How does a small protein grip a surface rich in leucine, alanine and glycine, whose side chains offer no hydrogen bonds? This site on the O-methyltransferase domain-containing protein from Elstera litoralis poses that problem: it is a largely nonpolar helical stretch flanked by loops, with a scattering of acids and tyrosines.

Target sequence: MLDIAGGSGALSTTVCHAQPHIAAAIVELPEVAPHTRALLDEQPGGSTIEVIAGDAIAGPLPGNFDLAVMRCFLQLFGPEDIVTALRTARTALAPSGQLAIIGYCLTDDEAGPALALGADLLFLNYYAAGAAYRLADYRAWLKQAGYAEPRLALLGGGMSLLIAKRA

Starting design, a helical minibinder of 71 residues: SRREKFDRDILLLFKNDKELLEDIDTSPEAKAFLKIVLEVIKDYLKHFGTFSDEDREEIEKYVKKYEEYLQ

The two are predicted to dock like this:
């Protein structure tokens, strides 16, 4: 599993605790990666999780992962950078690999979920290009970046999971 | 525009009143998140956005309601 922009490593540590046979690696910016490494080294099992300094938009990323995950990452960027990041993530996947996108996704009429609207306010306020994008936007970008049609799951609290196979 | 999207998001957020109450009743994370969102809305209103007097009053009513509920 490749945890793209994995921050503190909380997702990776949780997944590895629940599924001990999963090998996880985290990609973070060079200025963030040492902090991620330090936090992981303080946790049981955290030494088994690799931290890779890299640029998740520009790449390159290490290859042949069965699963790549982007948690609360794409909503920080505009459409051009999003498509670039999706193409970069695709290069990290094995031929049968999948991308999981976890974040705030609006309905196509942009009227909900409620806390996805709240998230959109924060992204518009704090980021030049970010937004809570619609499901239709993600579908179009994933198709453009070479993925199959995504499946959607609602996680509650305004959060969504999109899963797309490499096409 | 991003400004028009921001204004619309504020108005639509409070149309989801029942869902918001349910989210904050079941999730401490959602509760903490809404507190942050309410602070952003209050700060935005201080700079006199493009809202009518009627819309501003409605927004302020909901902000007060949710702040009291979150206490």
């Amino acid at each position: 599993m490749l945890d793209i922009a994995g921050g503190s490593g909380a997702l990776s540590t949780t997944v590895c605790h629940a599924q001990p046979h999963i090998a996880a690696a985290i990609v973070e910016l060079p200025e963030v990666a040492p902090h991620t490494r330090a936090l992981l080294d303080e946790q049981p099992g955290g030494s088994t999780i690799e931290v890779i300094a890299g640029d998740a938009i520009a790449g390159p990323l290490p290859g042949n992962f069965d699963l790549a995950v982007m948690r609360c990452f794409l909503q920080l960027f505009g459409p051009e950078d999003i498509v670039t990041a999706l193409r970069t993530a695709r290069t990290a996947l094995a031929p049968s690999g999948q991308l999981a996108i976890i974040g705030y996704c609006l309905t196509d009429d942009e009227a909900g979920p409620a806390l996805a609207l709240g998230a959109d306010l924060l992204f518009l306020n704090y980021y030049a290009a970010g937004a809570a994008y619609r499901l239709a936007d993600y579908r179009a970008w994933l198709k453009q970046a070479g993925y199959a049609e995504p499946r959607l799951a609602l996680l509650g609290g305004g959060m969504s999971l999109l899963i797309a196979k490499r096409a | 525009s991003r400004r028009e999207k921001f204004d619309r998001d504020i108005l639509l957020l409070f149309k989801n009143d029942k869902e918001l109450l349910e989210d904050i009743d079941t999730s401490p994370e959602a509760k903490a998140f809404l507190k942050i969102v309410l602070e952003v809305i209050k700060d935005y209103l201080k700079h006199f956005g493009t809202f009518s007097d009627e819309d501003r009053e409605e927004i302020e009513k909901y902000v007060k309601k949710y702040e009291e509920y979150l206490q």

All structures and outcomes here are computer predictions, untested by experiment. Each mutant is built from, and compared with, the best design so far, called the reference.

## Mutant 1: Asp9→Asn

Asp9, on the binder's first helix, lies against target Asp120 and Leu121, putting like charges close together. In terms of predicted binding, Asp9→Asn is a step backward from the reference.

Asn9 hydrogen-bonds to target Asp120 and binder Arg8 gains a bond to the backbone of target Glu110, while binder Lys5 loses its salt bridge to that glutamate. Relieving the repulsion looks attractive, and these contacts do not clearly explain the loss.

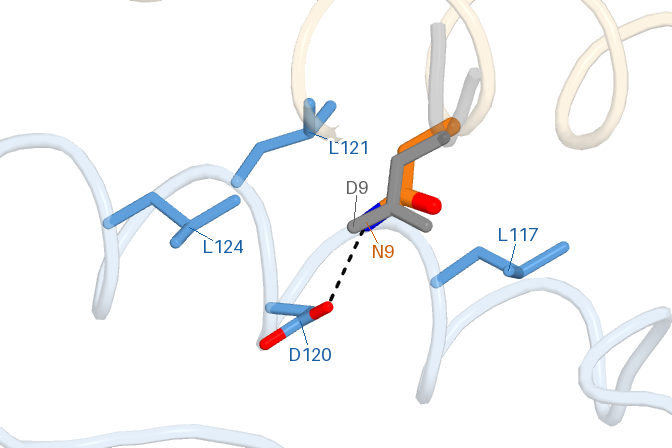
Asp9→Asn beside target Asp120 and Leu121, with the old side chain gray, the new one orange and target residues blue. Throughout, dashed lines are the polar contacts of just the one model drawn; the text goes by what most predictions agree on, which may be fewer bonds.

## Mutant 2: Ala30→Lys

Ala30, on the binder's second helix, only grazes target Leu115. In silico, Ala30→Lys should raise affinity for the target.

Lys30 rests against Leu115, although binder Phe33 loses contact with target Tyr104. Lysine's long hydrocarbon stem probably covers surface that alanine cannot reach. This mutant becomes the reference.

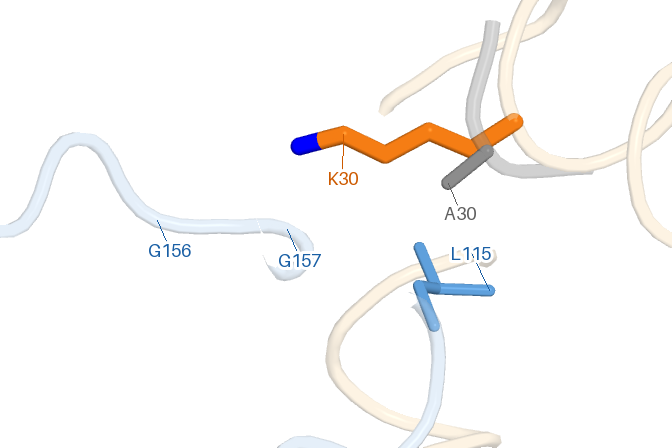
Ala30→Lys near target Leu115, Gly156 and Gly157.

## Mutant 3: Asp9→Trp and Asp23→Ser

Both changes remove an acid from the binder's first helix. Asp9 touches target Leu117, Asp120 and Leu121, and Asp23 touches target Leu115. As I read the prediction, the pair is a large loss for binding.

The mutant cannot be placed reliably on the target, so there are no new contacts to interpret, and this result alone cannot divide the blame.

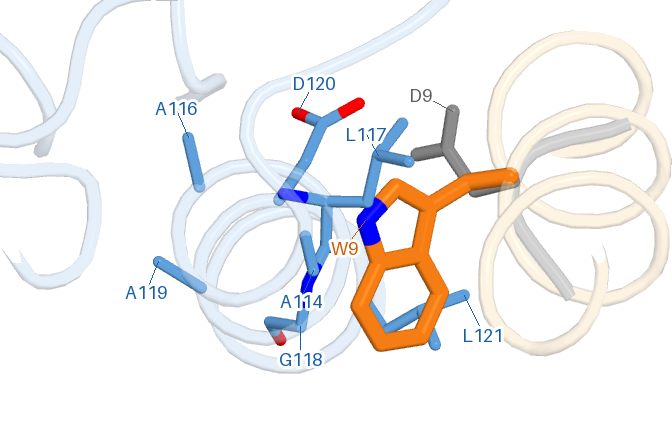
Asp9→Trp, with the mutant overlaid on the reference pose, near target Leu117, Asp120 and Leu121.

## Mutant 4: Phe33→Tyr

Phe33, on the binder's second helix, covers target Leu115, Gly118, Ala119 and Leu122. Given Phe33→Tyr, the mutant is expected to fall short of the reference in binding.

Tyr33 keeps those contacts and hydrogen-bonds to the backbone of Leu115 and Ala119, but binder Ile36 leaves target Leu122. Fitting a hydroxyl into this nonpolar patch may cost more in shed water and disturbed packing than the bonds repay.

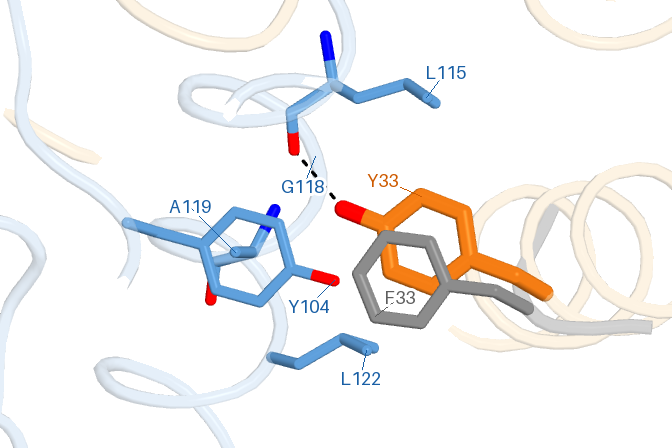
Phe33→Tyr among target Tyr104, Leu115, Gly118, Ala119 and Leu122.

## Mutant 5: Arg2→Tyr

Arg2, at the start of the binder's first helix, leans on target Leu124 and Ala129 and hydrogen-bonds to the loop backbone from Tyr127 through Gly130. For Arg2→Tyr, the prediction is a large drop in affinity.

Tyr2 touches Leu124 and bonds to its backbone, but the loop bonds disappear, as does the salt bridge from binder Lys5 to target Glu110. A hydroxyl probably cannot replace arginine's spread of hydrogen-bond donors.

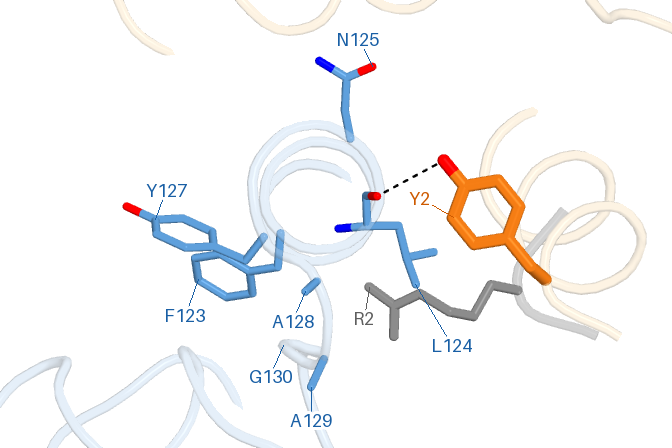
Arg2→Tyr beside target Leu124 and residues Tyr127 through Gly130.

## Mutant 6: Asp9→Trp

Binder Asp9, which sits against target Leu117, Asp120 and Leu121, now changes alone. Introduced into the reference, Asp9→Trp produces a large loss in computed binding.

Again no dependable arrangement emerges, so tryptophan is damaging even without Asp23→Ser. Its rings are probably too bulky for this spot against the target helix.

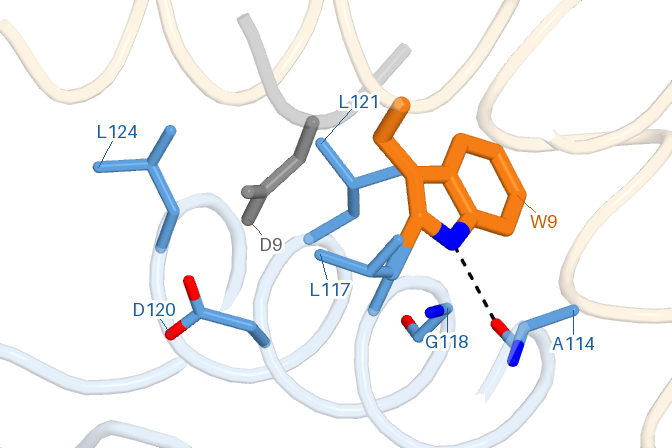
Asp9→Trp near target Leu117, Gly118, Asp120 and Leu121.

## Mutant 7: Arg2→Phe and Glu19→Trp

Binder Arg2 holds the target loop from Tyr127 through Gly130. Farther along the first helix, Glu19 touches target Pro113 and Ala114 and bonds to the latter's backbone. For modelled binding, Arg2→Phe with Glu19→Trp is a long step backward.

The complex is too uncertain to inspect. Phenylalanine's side chain cannot donate hydrogen bonds, which fits the result for tyrosine at position 2, but Glu19→Trp may also contribute.

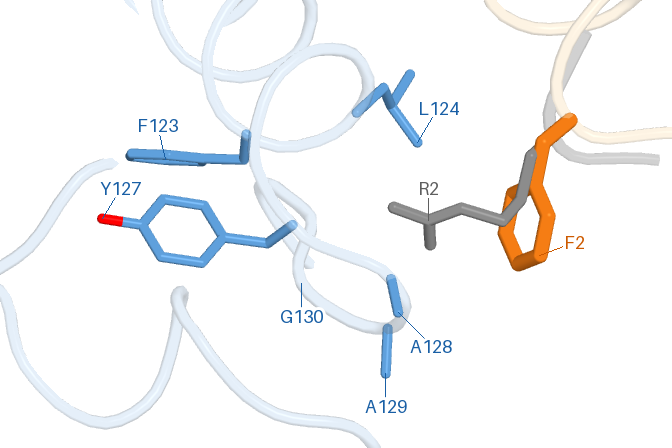
Arg2→Phe, with the mutant overlaid on the reference pose, near target Leu124 and Tyr127 through Gly130.

## Mutant 8: Val37→Leu

Val37, on the binder's second helix, meets target Gly118 and Leu122. By computation, Val37→Leu should lower affinity.

Leu37 additionally reaches target Leu121, but binder Ile36 and Val40 lose target Leu122, and binder Ile41 loses Leu121. Leucine branches farther from the backbone than valine and may prop its neighbours away from the surface.

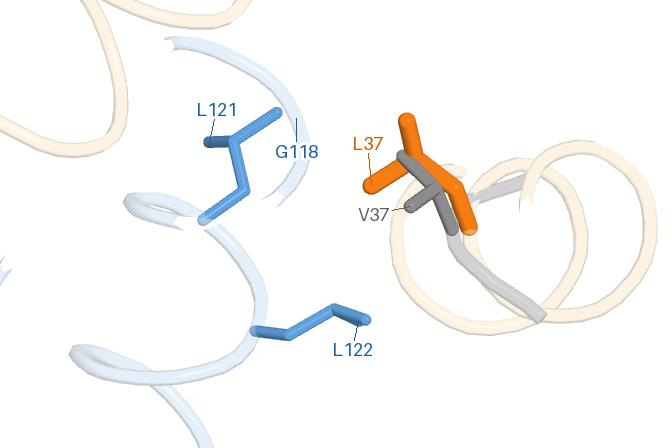
Val37→Leu against target Gly118, Leu121 and Leu122.

## Mutant 9: Phe33→Leu and Val37→Ile

These binder residues lie a helical turn apart. Both touch target Gly118 and Leu122, and Phe33 also covers target Leu115 and Ala119. Given Phe33→Leu and Val37→Ile, the mutant is expected to surpass the reference in binding.

Leu33 trades the ring's contacts for target Tyr104, while Ile37 keeps valine's partners. Binder Leu13 now reaches target Gly118, binder Asp23 reaches target Gly157, and binder Lys30 hydrogen-bonds to Tyr104, although binder Lys5 loses its bridge to target Glu110. The pair may let the helices settle more snugly, but neither change can be credited alone. Both join Lys30 in the new reference.

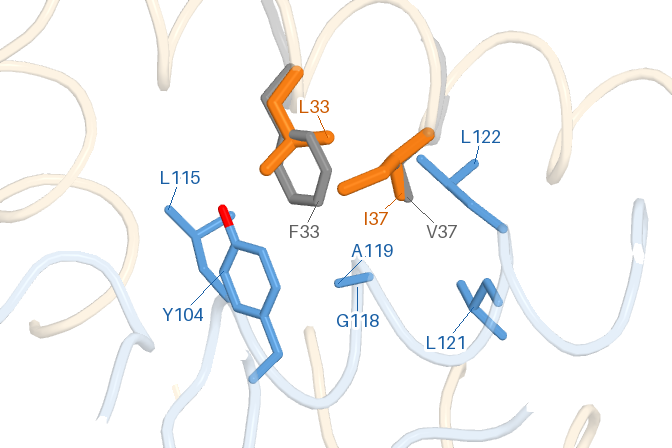
Phe33→Leu and Val37→Ile near target Tyr104, Leu115, Gly118 and Leu122.

## Mutant 10: Ile10→Ala

Ile10, on the binder's first helix, rests on target Leu121. My reading of the prediction is that Ile10→Ala is a heavy loss for binding.

No trustworthy placement is found. Trimming isoleucine to a methyl group probably leaves a gap beside Leu121, and might also loosen the binder's own fold.

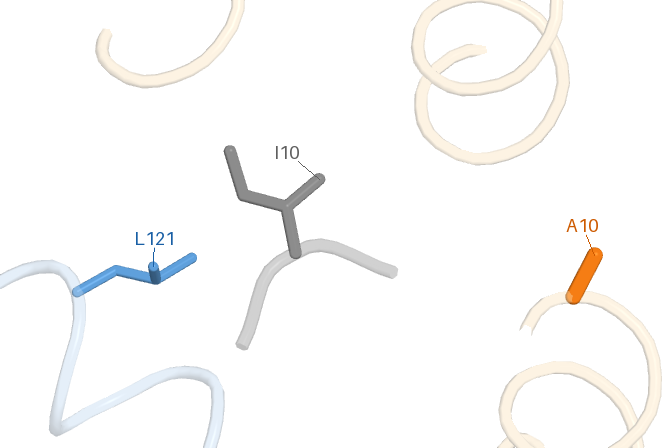
Ile10→Ala, with the mutant overlaid on the reference pose, beside target Leu121.

## Mutant 11: Asp9→Asn

In the updated reference, binder Asp9 still touches target Leu117, Asp120 and Leu121. Here Asp9→Asn leads to a predicted loss of affinity.

Asn9 bonds to Asp120 and the backbone of Leu117, but binder Arg2 loses its contact with target Ala129 and its bond to target Gly130. Asparagine has now lost in two backgrounds with different side effects, so why aspartate is preferred remains unclear.

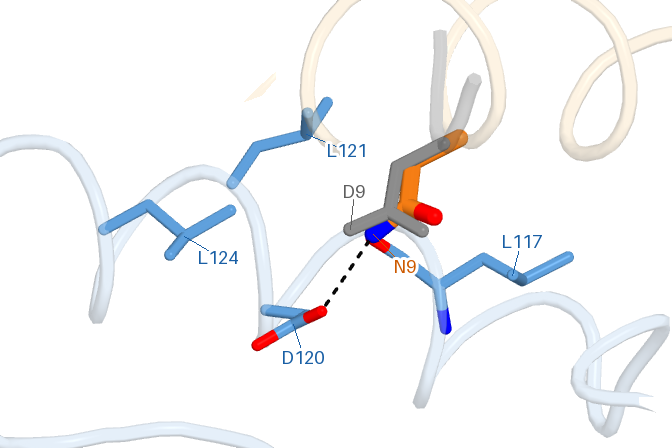
Asp9→Asn among target Leu117, Asp120, Leu121 and Leu124.

## Mutant 12: Ile36→Gln

Ile36, on the binder's second helix, contacts target Leu122. Placed in the reference, Ile36→Gln produces essentially no net change in predicted binding.

Gln36 still touches Leu122. The position may lie at the rim, where glutamine's stem can make the contact while its amide stays in water. The reference keeps isoleucine.

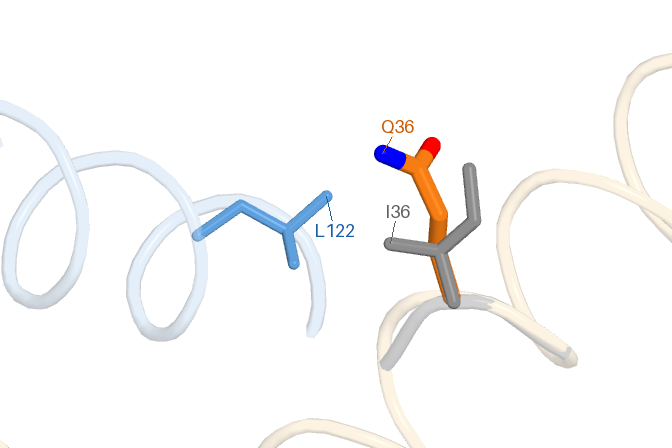
Ile36→Gln beside target Leu122.

## Mutant 13: Lys30→Ala

Binder Lys30 now lies along target Leu115 and Gly157, hydrogen-bonding to target Tyr104 and the Gly157 backbone. In terms of expected binding, Lys30→Ala is a major step backward.

Ala30 only brushes Leu115, and the returning salt bridge from binder Lys5 to target Glu110 does not compensate. Both parts of lysine appear useful here, the stem for packing and the amine for hydrogen bonding.

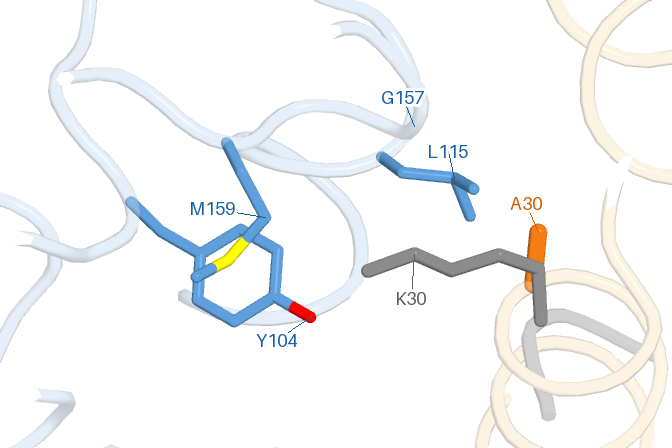
Lys30→Ala near target Tyr104, Leu115, Gly157 and Met159.

## Mutant 14: Asp9→Asn and Ile10→Ala

These adjacent binder residues share target Leu121, and Asp9 also touches target Leu117 and Asp120. In silico, Asp9→Asn with Ile10→Ala should lower affinity sharply.

Asn9 bonds to Asp120, Ala10 still touches Leu121, and binder Arg8 gains contacts with target Glu110. The contacts hardly explain so large a loss, but each change is also unfavorable alone. A surviving contact need not bury as much surface as before.

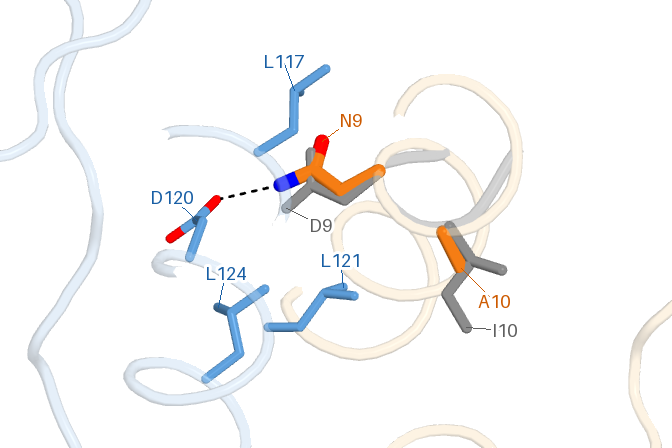
Asp9→Asn and Ile10→Ala near target Leu117, Asp120, Leu121 and Leu124.

## Mutant 15: Asp53→Pro

Asp53, on the binder's third helix, makes no lasting contact with the target. The way I see the prediction, Asp53→Pro is close to a non-event for binding.

Pro53 likewise has no regular partner. Proline can disrupt helices, but seems tolerated at this spot outside the interface. The change is not carried forward.

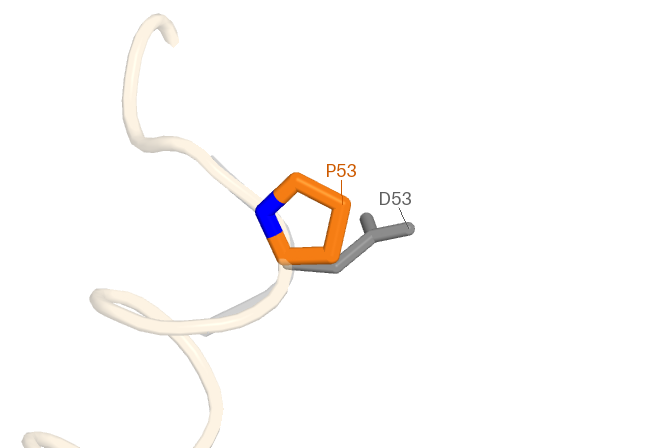
Asp53→Pro, with no target residue near enough to draw.

## Mutant 16: Phe6→Tyr

Phe6, on the binder's first helix, nestles against target Leu121 and Leu124. With Phe6→Tyr, the mutant is expected to fall far short of the reference in binding.

Tyr6 keeps both partners, bonds to the Leu121 backbone and reaches target Asn125. However, binder Arg2 loses its packing against target Ala129 and its bond to target Gly130, and binder Leu13 leaves target Gly118. Accommodating the hydroxyl probably shifts the first helix at its neighbours' expense.

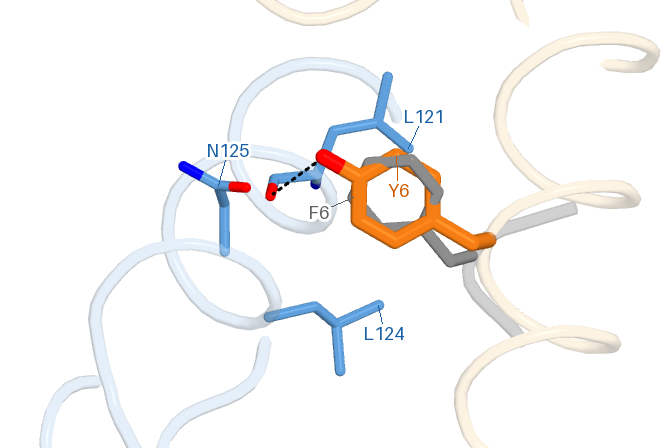
Phe6→Tyr against target Leu121, Leu124 and Asn125.

## The final design

The best design is mutant 9, which carries Ala30→Lys, Phe33→Leu and Val37→Ile. It is predicted to bind far better than the starting design, and its interface is modelled with confidence.

Final sequence: SRREKFDRDILLLFKNDKELLEDIDTSPEKKALLKIILEVIKDYLKHFGTFSDEDREEIEKYVKKYEEYLQ

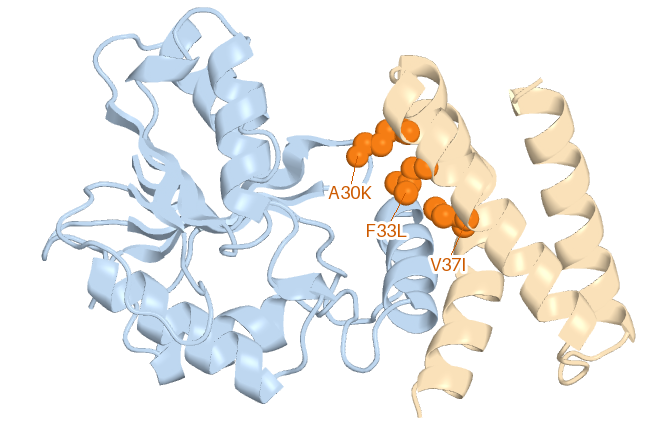
The final complex, with the target pale blue, the binder pale orange and the side chains that differ from the start as orange spheres.

## What this target wants

The predictions favor a close-fitting nonpolar face over the target helix, with a long, positively charged side chain hydrogen-bonding near each end. Binder Arg2 holds the target backbone from Tyr127 through Gly130, while binder Lys30 lies across target Leu115 and bonds to Tyr104 and Gly157.

Between these anchors, they favor binder Phe6 and Ile10 against target Leu121, and the aliphatic binder pair Leu33 and Ile37 facing target Tyr104, Gly118 and Leu122. At binder position 9, aspartate outperforms asparagine and tryptophan despite the nearby target Asp120. Binder position 36 tolerates glutamine, and position 53 tolerates proline.

On the binder, the predictions argue against an aromatic ring at position 2, great bulk at 9, alanine at 10 or 30, leucine at 37, and tyrosine at 6 or 33. Several losing mutants gain hydrogen bonds or recover a salt bridge, so a new interaction appears worthwhile only when the surrounding fit survives it.